# Changing a nanobody against an S4 domain protein

The target was the RNA-binding S4 domain-containing protein from Aestuariivirga.

Target sequence: MDKWLVYARFVKHRSTATELVENGLVRLNSQRITKPAHALKPGDILTLNLPREVRVIRVLGEAEKRGPATQAQQLYEDLAPQPSHASAPENLGA

Starting nanobody, numbered sequentially along the chain: QVKLEESGGGLVQAGRSLRLSCAASEHTSSIYIWGWFRQAPGKERESVAVILTDDGRTSYADSVKGRFTISRDNAKKTLYLQMNSLKPEDTAVYYCAAILPGAKYYDSWGQGTQVTVSS

Modelled complex:
């Protein structure tokens, strides 16, 4: 789990991911988990209690490294409202 | 899955309020995530607000923050959306949707209720 949170770009450093999980700020399939090494599989639903927001996501895939943001976004699907500009300040052209 | 039934939609003038309700039927179990979505004509369906039923935390789309409030009544198994200061841009079909424990996505959906905001 902790590595996956880094690869999906929810946190930058593995130590941050470890703290998030150990502090009980992550739910997996509705269950609070505290083991940073807890396994993830496609179809799992994570609830992430981040400092500024709650994220609800469905796991779509795995990675072996932290890739570009476009690859990271392929690892999950958002199930809750995102900030109005998740990757771009985009309403300038609309 | 759970049966969801929306109500409370209608025609309303801009600046006015509506409250939407979503009743969970007798097939209900614990709902993990419960939320409102909307789809305007010619646009993709978007998430409006969700509530995490275990701890009551909520998430809102930026376009509705400060105007809309999601809440739930556990005893009535009902989800609410209080929509204040309505704008013409809020015109859409509003859907109730739920994720139950063990589900892989929103797999329970209502049929939708039309909200039309006139200027």
């Amino acid at each position: 789990m902790d590595k996956w949170l880094v690869y999906a770009r929810f946190v930058k450093h593995r130590s941050t991911a470890t703290e998030l999980v150990e502090n009980g700020l992550v739910r997996l399939n509705s269950q609070r988990i505290t083991k940073p090494a807890h396994a993830l599989k496609p179809g799992d639903i994570l609830t992430l209690n981040l400092p500024r927001e709650v994220r609800v996501i469905r796991v779509l895939g795995e990675a072996e490294k932290r890739g570009p943001a476009t690859q990271a976004q392929q690892l999950y699907e958002d199930l809750a409202p995102q900030p109005s500009h998740a990757s771009a300040p985009e309403n300038l052209g609309a | 899955q759970v049966k969801l039934e929306e109500s409370g939609g209608g025609l309303v003038q801009a600046g006015r309020s509506l409250r939407l309700s979503c009743a969970a039927s007798e097939h209900t179990s614990s709902i993990y995530i419960w939320g409102w979505f909307r789809q305007a004509p010619g646009k993709e369906r978007e998430s409006v607000a969700v509530i995490l039923t275990d701890d009551g935390r909520t998430s809102y789309a930026d376009s509705v923050k400060g105007r809309f409030t999601i809440s739930r009544d556990n005893a009535k198994k009902t989800l609410y959306l209080q929509m204040n200061s309505l704008k013409p841009e809020d015109t859409a079909v509003y859907y109730c949707a739920a994720i139950l424990p063990g589900a892989k996505y929103y797999d329970s959906w209502g049929q939708g209720t039309q909200v039309t905001v006139s200027s």

All structures and outcomes here were computed predictions of the binding interface, not measurements.

## Round 1: Y32F, D54N, A103S

Y32F, D54N and A103S together greatly weakened predicted affinity. In the binder's CDR1, Tyr32 had hydrogen-bonded to target Thr47; in CDR2, Asp54 had formed a salt bridge with target Arg27. Phenylalanine lacks the hydroxyl and asparagine the charge, so either loss could have mattered. CDR3's Ala103 had only grazed target Ile45. The variant could not be placed reliably, and the start remained the working design.

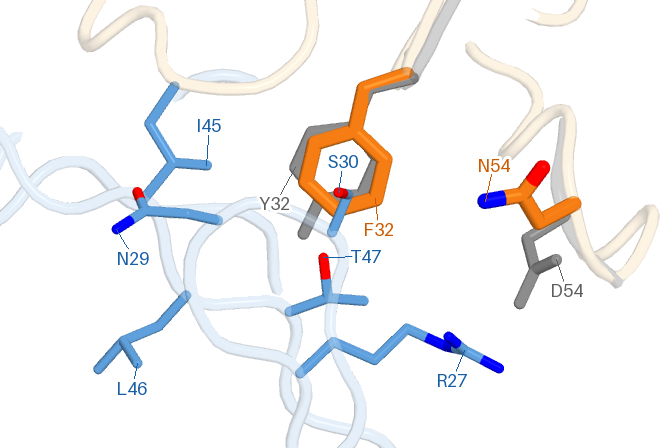
Y32F and D54N laid onto the earlier pose near target Arg27, Ser30 and Thr47, with old side chains gray, new ones orange and target residues blue. Dashes in these pictures mark polar contacts in a single prediction; the text goes by what most predictions agree on, which may be fewer bonds.

## Round 2: R57V, I99L, K104G

The prediction for R57V, I99L and K104G was, in short, much worse. The binder's Arg57, in CDR2, had hydrogen-bonded to target Asn49 and lain against Val54; valine's side chain is short and cannot hydrogen-bond. In CDR3, Ile99 had rested on target Ile45, which Lys104 brushed. No dependable complex emerged to separate these effects, and the changes were dropped.

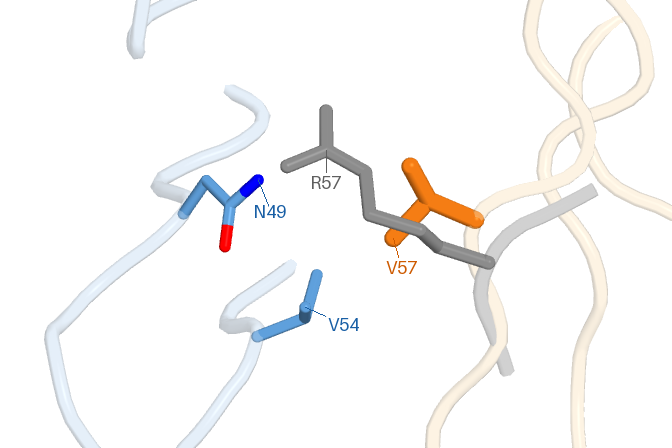
R57V beside target Asn49 and Val54.

## Round 3: I33V, D55I, Y106W

Probably, I33V, D55I and Y106W left the binder holding the target more tightly, the prediction indicated. Binder Val33 kept isoleucine's contact with target Val56, and Trp106, like tyrosine, lay against target Leu79 and hydrogen-bonded to its backbone. In CDR2, Asp55 had made no lasting contact, whereas Ile55 settled against target Asn49.

The binder's Tyr32 also gained hydrogen bonds to the backbone of target Arg27, Ile45 and Thr47. Added contact with little lost may explain the gain, and this became the working design.

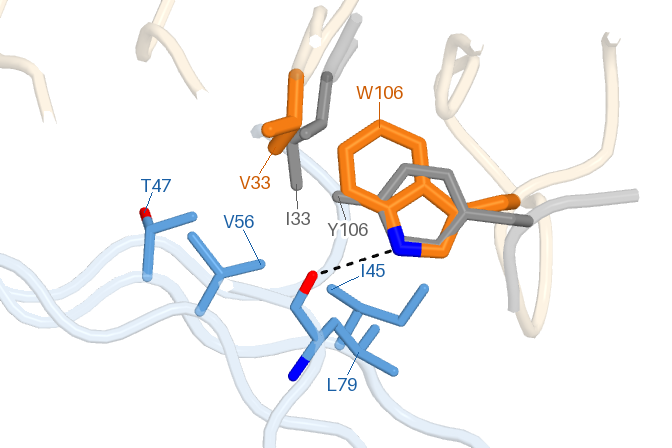
I33V and Y106W with target Ile45, Thr47, Val56 and Leu79.

## Round 4: P101V, K104G

With P101V and K104G installed in CDR3, the nanobody was predicted to be a far inferior binder. Its Pro101 had leaned on target Ser30, and Lys104 had hydrogen-bonded through its backbone to target Arg58. Glycine could make that bond too, but may have left the loop too flexible. The variant had no trustworthy placement and was discarded.

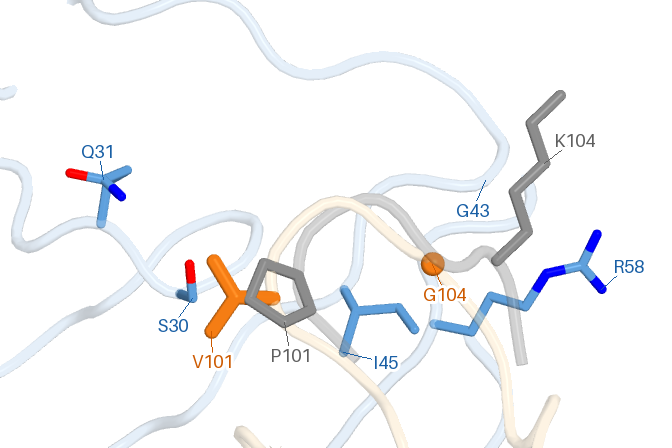
K104G and P101V laid onto the earlier pose near target Ser30, Ile45 and Arg58.

## Round 5: Y32D, L100T

The pair Y32D and L100T sharply lowered predicted affinity. The binder's Tyr32 had spread across target Arg27, Asn29, Ser30, Ile45 and Thr47, with backbone hydrogen bonds. The smaller Asp32 formed a salt bridge with Arg27 and a hydrogen bond to Ser30, which Thr100, replacing an unengaged leucine, just brushed.

Binder Lys104 gained a salt bridge with target Asp44, but Ile99 lost target Ile45. In this combination, the new bonds apparently did not repay the lost packing, so the working design stood.

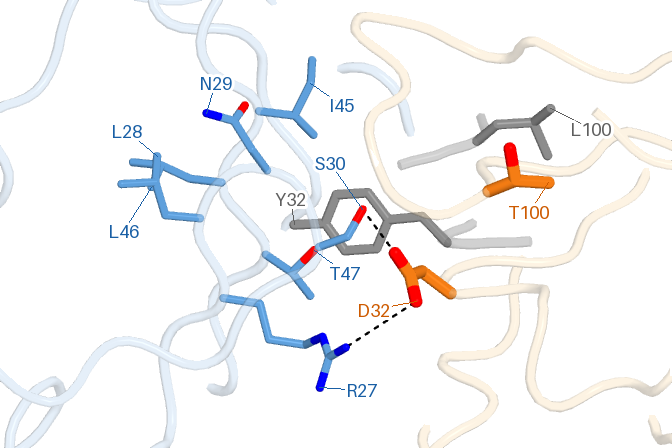
Y32D and L100T near target Arg27, Ser30, Ile45 and Thr47.

## Round 6: D54G, G102L, A103V

Summed up briefly, D54G, G102L and A103V were predicted to be far worse. Binder Gly54 gave up the salt bridge to target Arg27. In CDR3, Gly102 had skimmed target Asn29, and Ala103 target Gly43 and Ile45, but their bulkier replacements found no regular contact. The binder docked differently, perhaps through the lost charge or a crowded loop, and the variant was set aside.

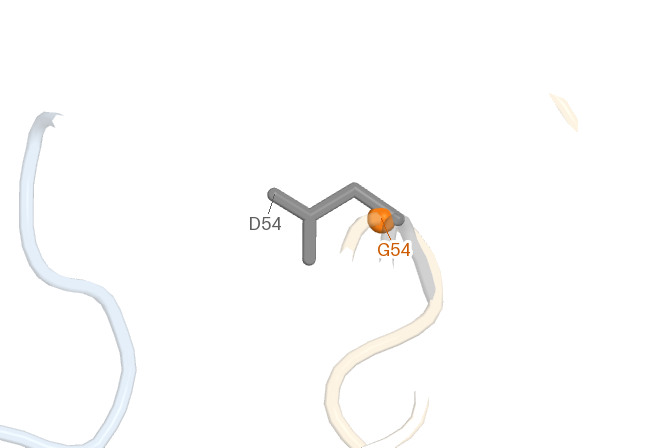
D54G with the old binder laid onto the new pose and no target residue close enough to draw.

## Round 7: D54G, I55L, K104R

D54G, I55L and K104R probably left the binder attached much less tightly, judging by the prediction. Two changes were conservative: leucine reshaped the side chain that had met target Asn49, and arginine kept the positive charge near target Arg58. Losing the binder's Asp54 bridge to target Arg27 was therefore a natural suspect, though an unproven one. The binding position was uncertain, and nothing was kept.

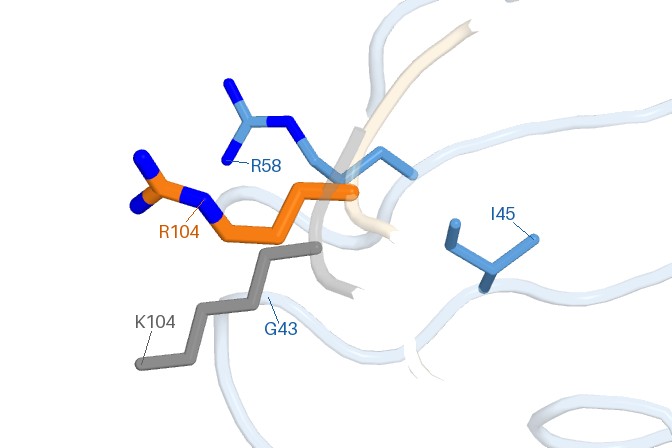
K104R near target Gly43, Ile45 and Arg58.

## Round 8: Y32L, T58I, Y105T

Carrying Y32L, T58I and Y105T, the nanobody was expected to be a much poorer binder. Leucine could not reproduce the polar bonds of the binder's Tyr32, and threonine offered less surface than the Tyr105 ring that had rested on target Leu79. Binder Thr58 had scarcely reached target Val54. No credible complex showed which loss mattered, and the working design stayed.

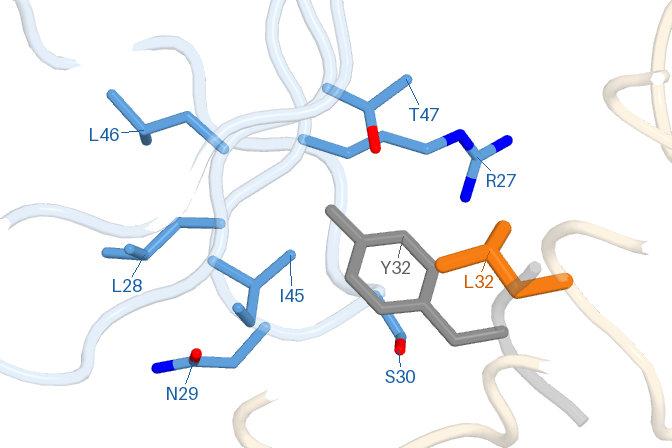
Y32L among target Arg27, Asn29, Ser30, Ile45 and Thr47.

## Round 9: L52V, R57Y, W106Y

L52V, R57Y and W106Y greatly reduced modelled affinity. The binder's Leu52, in CDR2, had nestled against target Thr47 and Val54; the shorter valine only grazed Thr47 and Val56. Binder Arg57 had hydrogen-bonded to the backbone of target Leu50 and Glu53, whereas Tyr57 lay along Glu53 and Val54 and bonded to the latter's backbone.

Binder Tyr106 kept the contacts with target Leu79, and Ile55 reached target Val54, but Tyr32 lost bonds to the target backbone. CDR2 seemed to sit less well on the target's strands, and the changes were dropped.

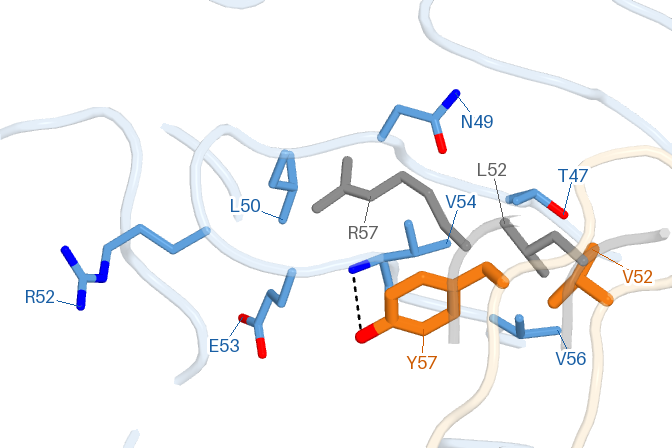
R57Y and L52V near target Thr47, Leu50, Glu53 and Val54.

## Round 10: Y32F, D54N, A103E

The computed verdict on Y32F, D54N and A103E was much worse. As in round 1, the binder lost both the Tyr32 hydroxyl and the Asp54 charge facing target Arg27. Glu103 also brought a charge to where alanine had skimmed target Gly43 and Ile45. The shared pair was the likelier cause, although no reliable complex could confirm it, and the variant was discarded.

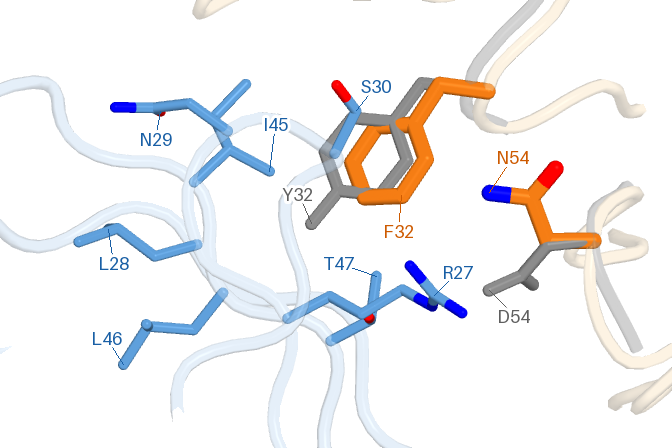
Y32F and D54N laid onto the earlier pose near target Arg27, Ser30 and Thr47.

## Round 11: Y32D, Y105E

Y32D and Y105E probably tightened binding, according to the prediction. Binder Asp32 again traded tyrosine's broad contact for a salt bridge with target Arg27 and a hydrogen bond to Ser30. Position 105 left target Leu79, and its new glutamate formed a salt bridge with target Arg58.

The binder shifted. Its framework residues Phe37 and Ser47 met target Ala80, and Ser47 exchanged packing against target Pro81 for a hydrogen bond between backbones. Binder Val33 lost target Val56, and Val50 lost Ala80.

Since Asp32 had made the same contacts in round 5, the difference apparently lay in its companion change. Matching both target arginines with acids may have favored the new seating. This became the working design.

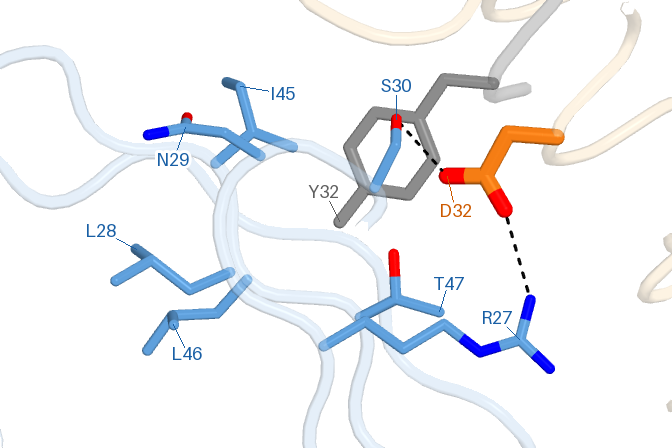
Y32D beside target Arg27, Ser30 and Thr47.

## Round 12: L100T, P101V, G102A

With L100T, P101V and G102A in CDR3, the nanobody was predicted to be a superior binder. Thr100 and Val101 only brushed target Ser30, as their predecessors had, but Ala102 made a backbone hydrogen bond to it that glycine had not. Binder Leu52 gained contact with target Thr47, and Lys104 with target Ile45.

The benefit plausibly came from loop shape, since alanine restricts a backbone more than glycine does. All three were carried forward, though L100T and P101V had each appeared in a losing combination.

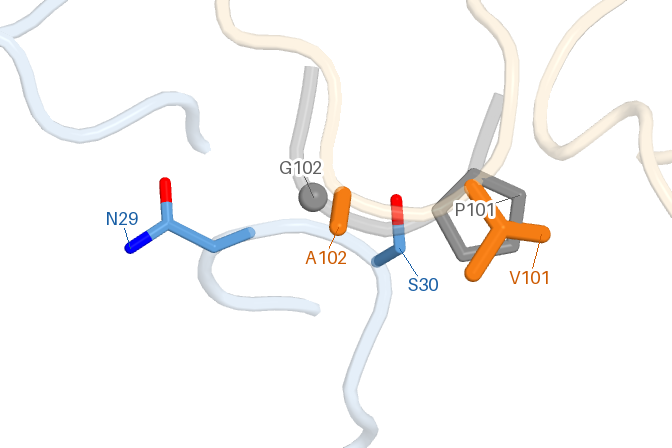
G102A and P101V beside target Asn29 and Ser30.

## Round 13: D32T, T100Y, A102T

D32T, T100Y and A102T cut predicted affinity steeply. Threonine could not keep the binder's Asp32 salt bridge with target Arg27. The other changes added bulk near target Ser30, possibly disturbing the backbone bond from binder Ala102. The variant could not be positioned with confidence and was not kept.

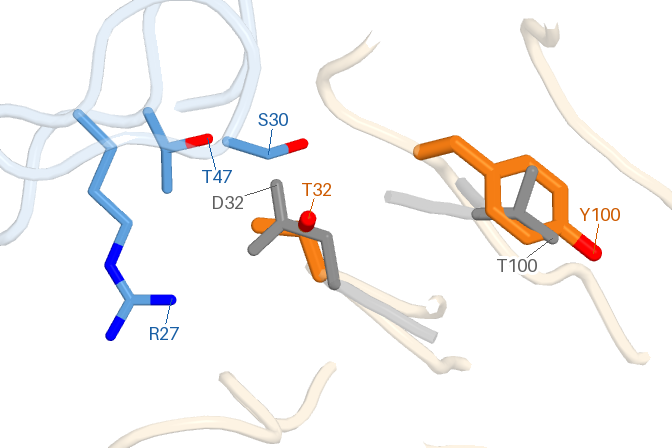
D32T and T100Y laid onto the earlier pose near target Arg27, Ser30 and Thr47.

## Round 14: D54G, I55L

In brief, D54G and I55L were computed to be far worse. Binder Gly54 merely grazed target Arg27, losing the salt bridge, while Leu55 met target Asn49 more fully than isoleucine had. Binder Arg57 lost its hydrogen bond to Asn49, Val50 left target Val54, and Phe37 left target Ala80.

Regained contacts with target Val56 and Pro81 did not compensate. This again suggested that Asp54 anchored CDR2, and the working design was retained.

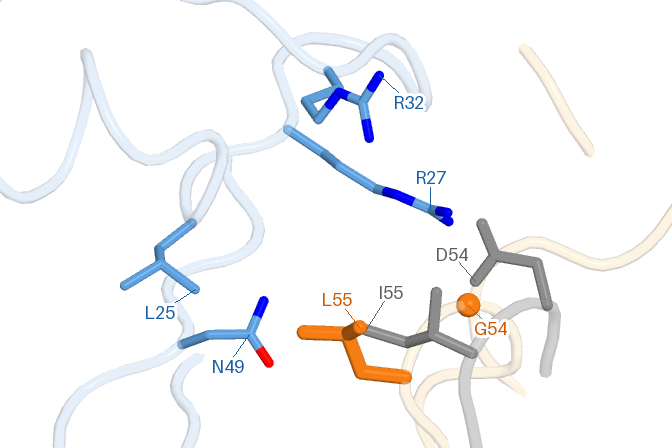
I55L and D54G near target Arg27, Arg32 and Asn49.

## Round 15: D32Y, R57F, V101L

D32Y, R57F and V101L probably left the binder with a much looser predicted hold. Restoring the binder's Tyr32 removed a charge facing target Arg27, and phenylalanine could not replace Arg57's hydrogen bonds to target Asn49 and the Leu50 backbone. Val101 had only skimmed target Ser30. With no dependable placement, the cause stayed unresolved, and the changes were dropped.

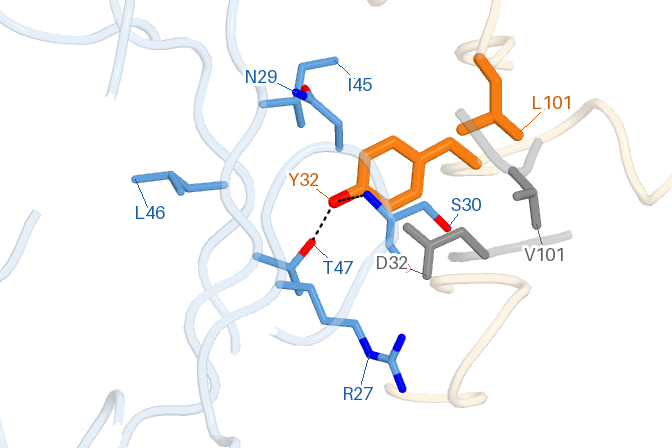
D32Y and V101L near target Arg27, Asn29, Ser30 and Thr47.

## Round 16: L52W, I99V

With L52W and I99V in place, the nanobody was expected to be a far weaker binder. Its Leu52 had fitted among target Arg27, Thr47 and Val54, a space that tryptophan may have overfilled. Binder Ile99 had hardly reached target Val56, making its shortening a less obvious cause. No convincing complex was found, and the working design stood.

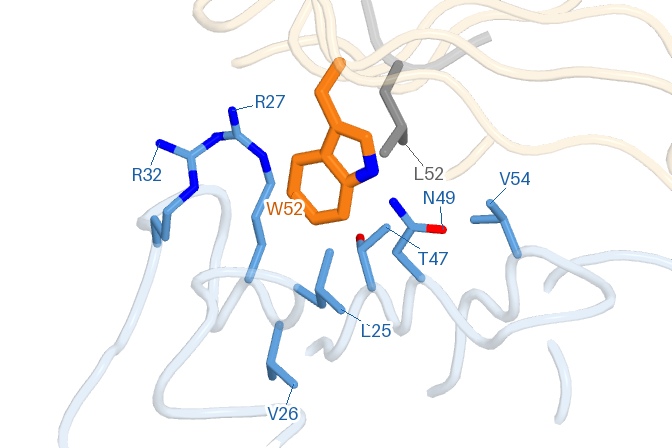
L52W among target Arg27, Thr47, Asn49 and Val54.

## Round 17: V50F, E105A, W106G

V50F, E105A and W106G greatly weakened predicted affinity. Phenylalanine may have crowded the contact between binder Val50 and target Val54, while glycine removed the Trp106 ring that had covered target Leu79. Alanine also removed the charge of binder Glu105, which by then only brushed target Ile45 and Arg58. The variant's position was unreliable, and it was discarded.

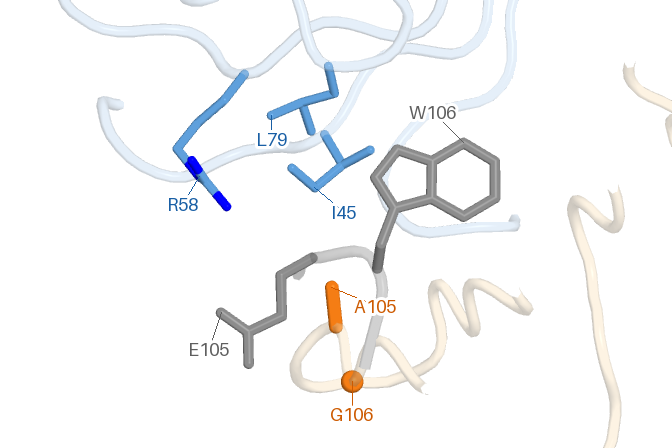
E105A and W106G laid onto the earlier pose near target Ile45, Arg58 and Leu79.

## The best design and what the target favored

The round 12 design was the best, with a confidently modelled interface and far better predicted binding than the start. It carried Y32D, I33V, D55I, L100T, P101V, G102A, Y105E and Y106W.

Final sequence: QVKLEESGGGLVQAGRSLRLSCAASEHTSSIDVWGWFRQAPGKERESVAVILTDIGRTSYADSVKGRFTISRDNAKKTLYLQMNSLKPEDTAVYYCAAITVAAKEWDSWGQGTQVTVSS

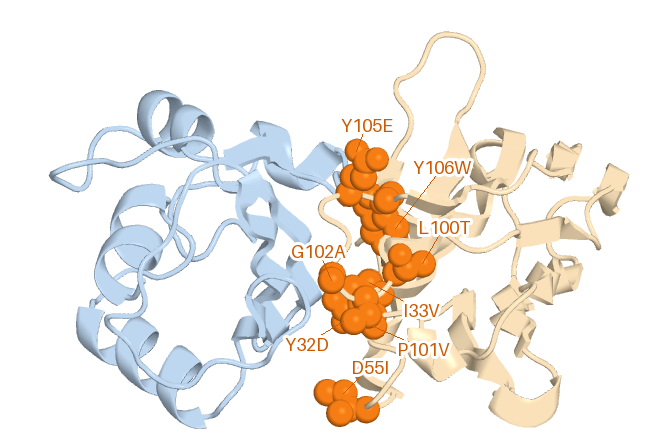
The final complex, with the target pale blue, the binder pale orange and side chains that differ from the start as orange spheres.

No change was tested alone, so these preferences are inferences. The predictions favored acids at binder positions 32 and 54, both facing target Arg27. Asp32 paid off alongside Glu105, near target Arg58, and every variant lacking Asp54 fared far worse.

Along the target's strands, they favored moderate hydrophobic side chains at binder positions 50 and 52, against target Val54, and Arg57 for hydrogen bonds to target Asn49 and Leu50. In CDR3, they favored a small Ala102 bonding to target Ser30, Lys104 engaging target Asp44, Ile45 and Arg58, and an aromatic ring at 106 over target Leu79. The binder's framework residues Phe37, Glu46, Ser47, Ala61 and Asp62 held the target stretch from Ala80 to Ser84.

The predictions argued against removing the charge at binder position 54, replacing Arg57 or Lys104, shrinking or enlarging Leu52, going larger than alanine at 102, and stripping the ring from 106.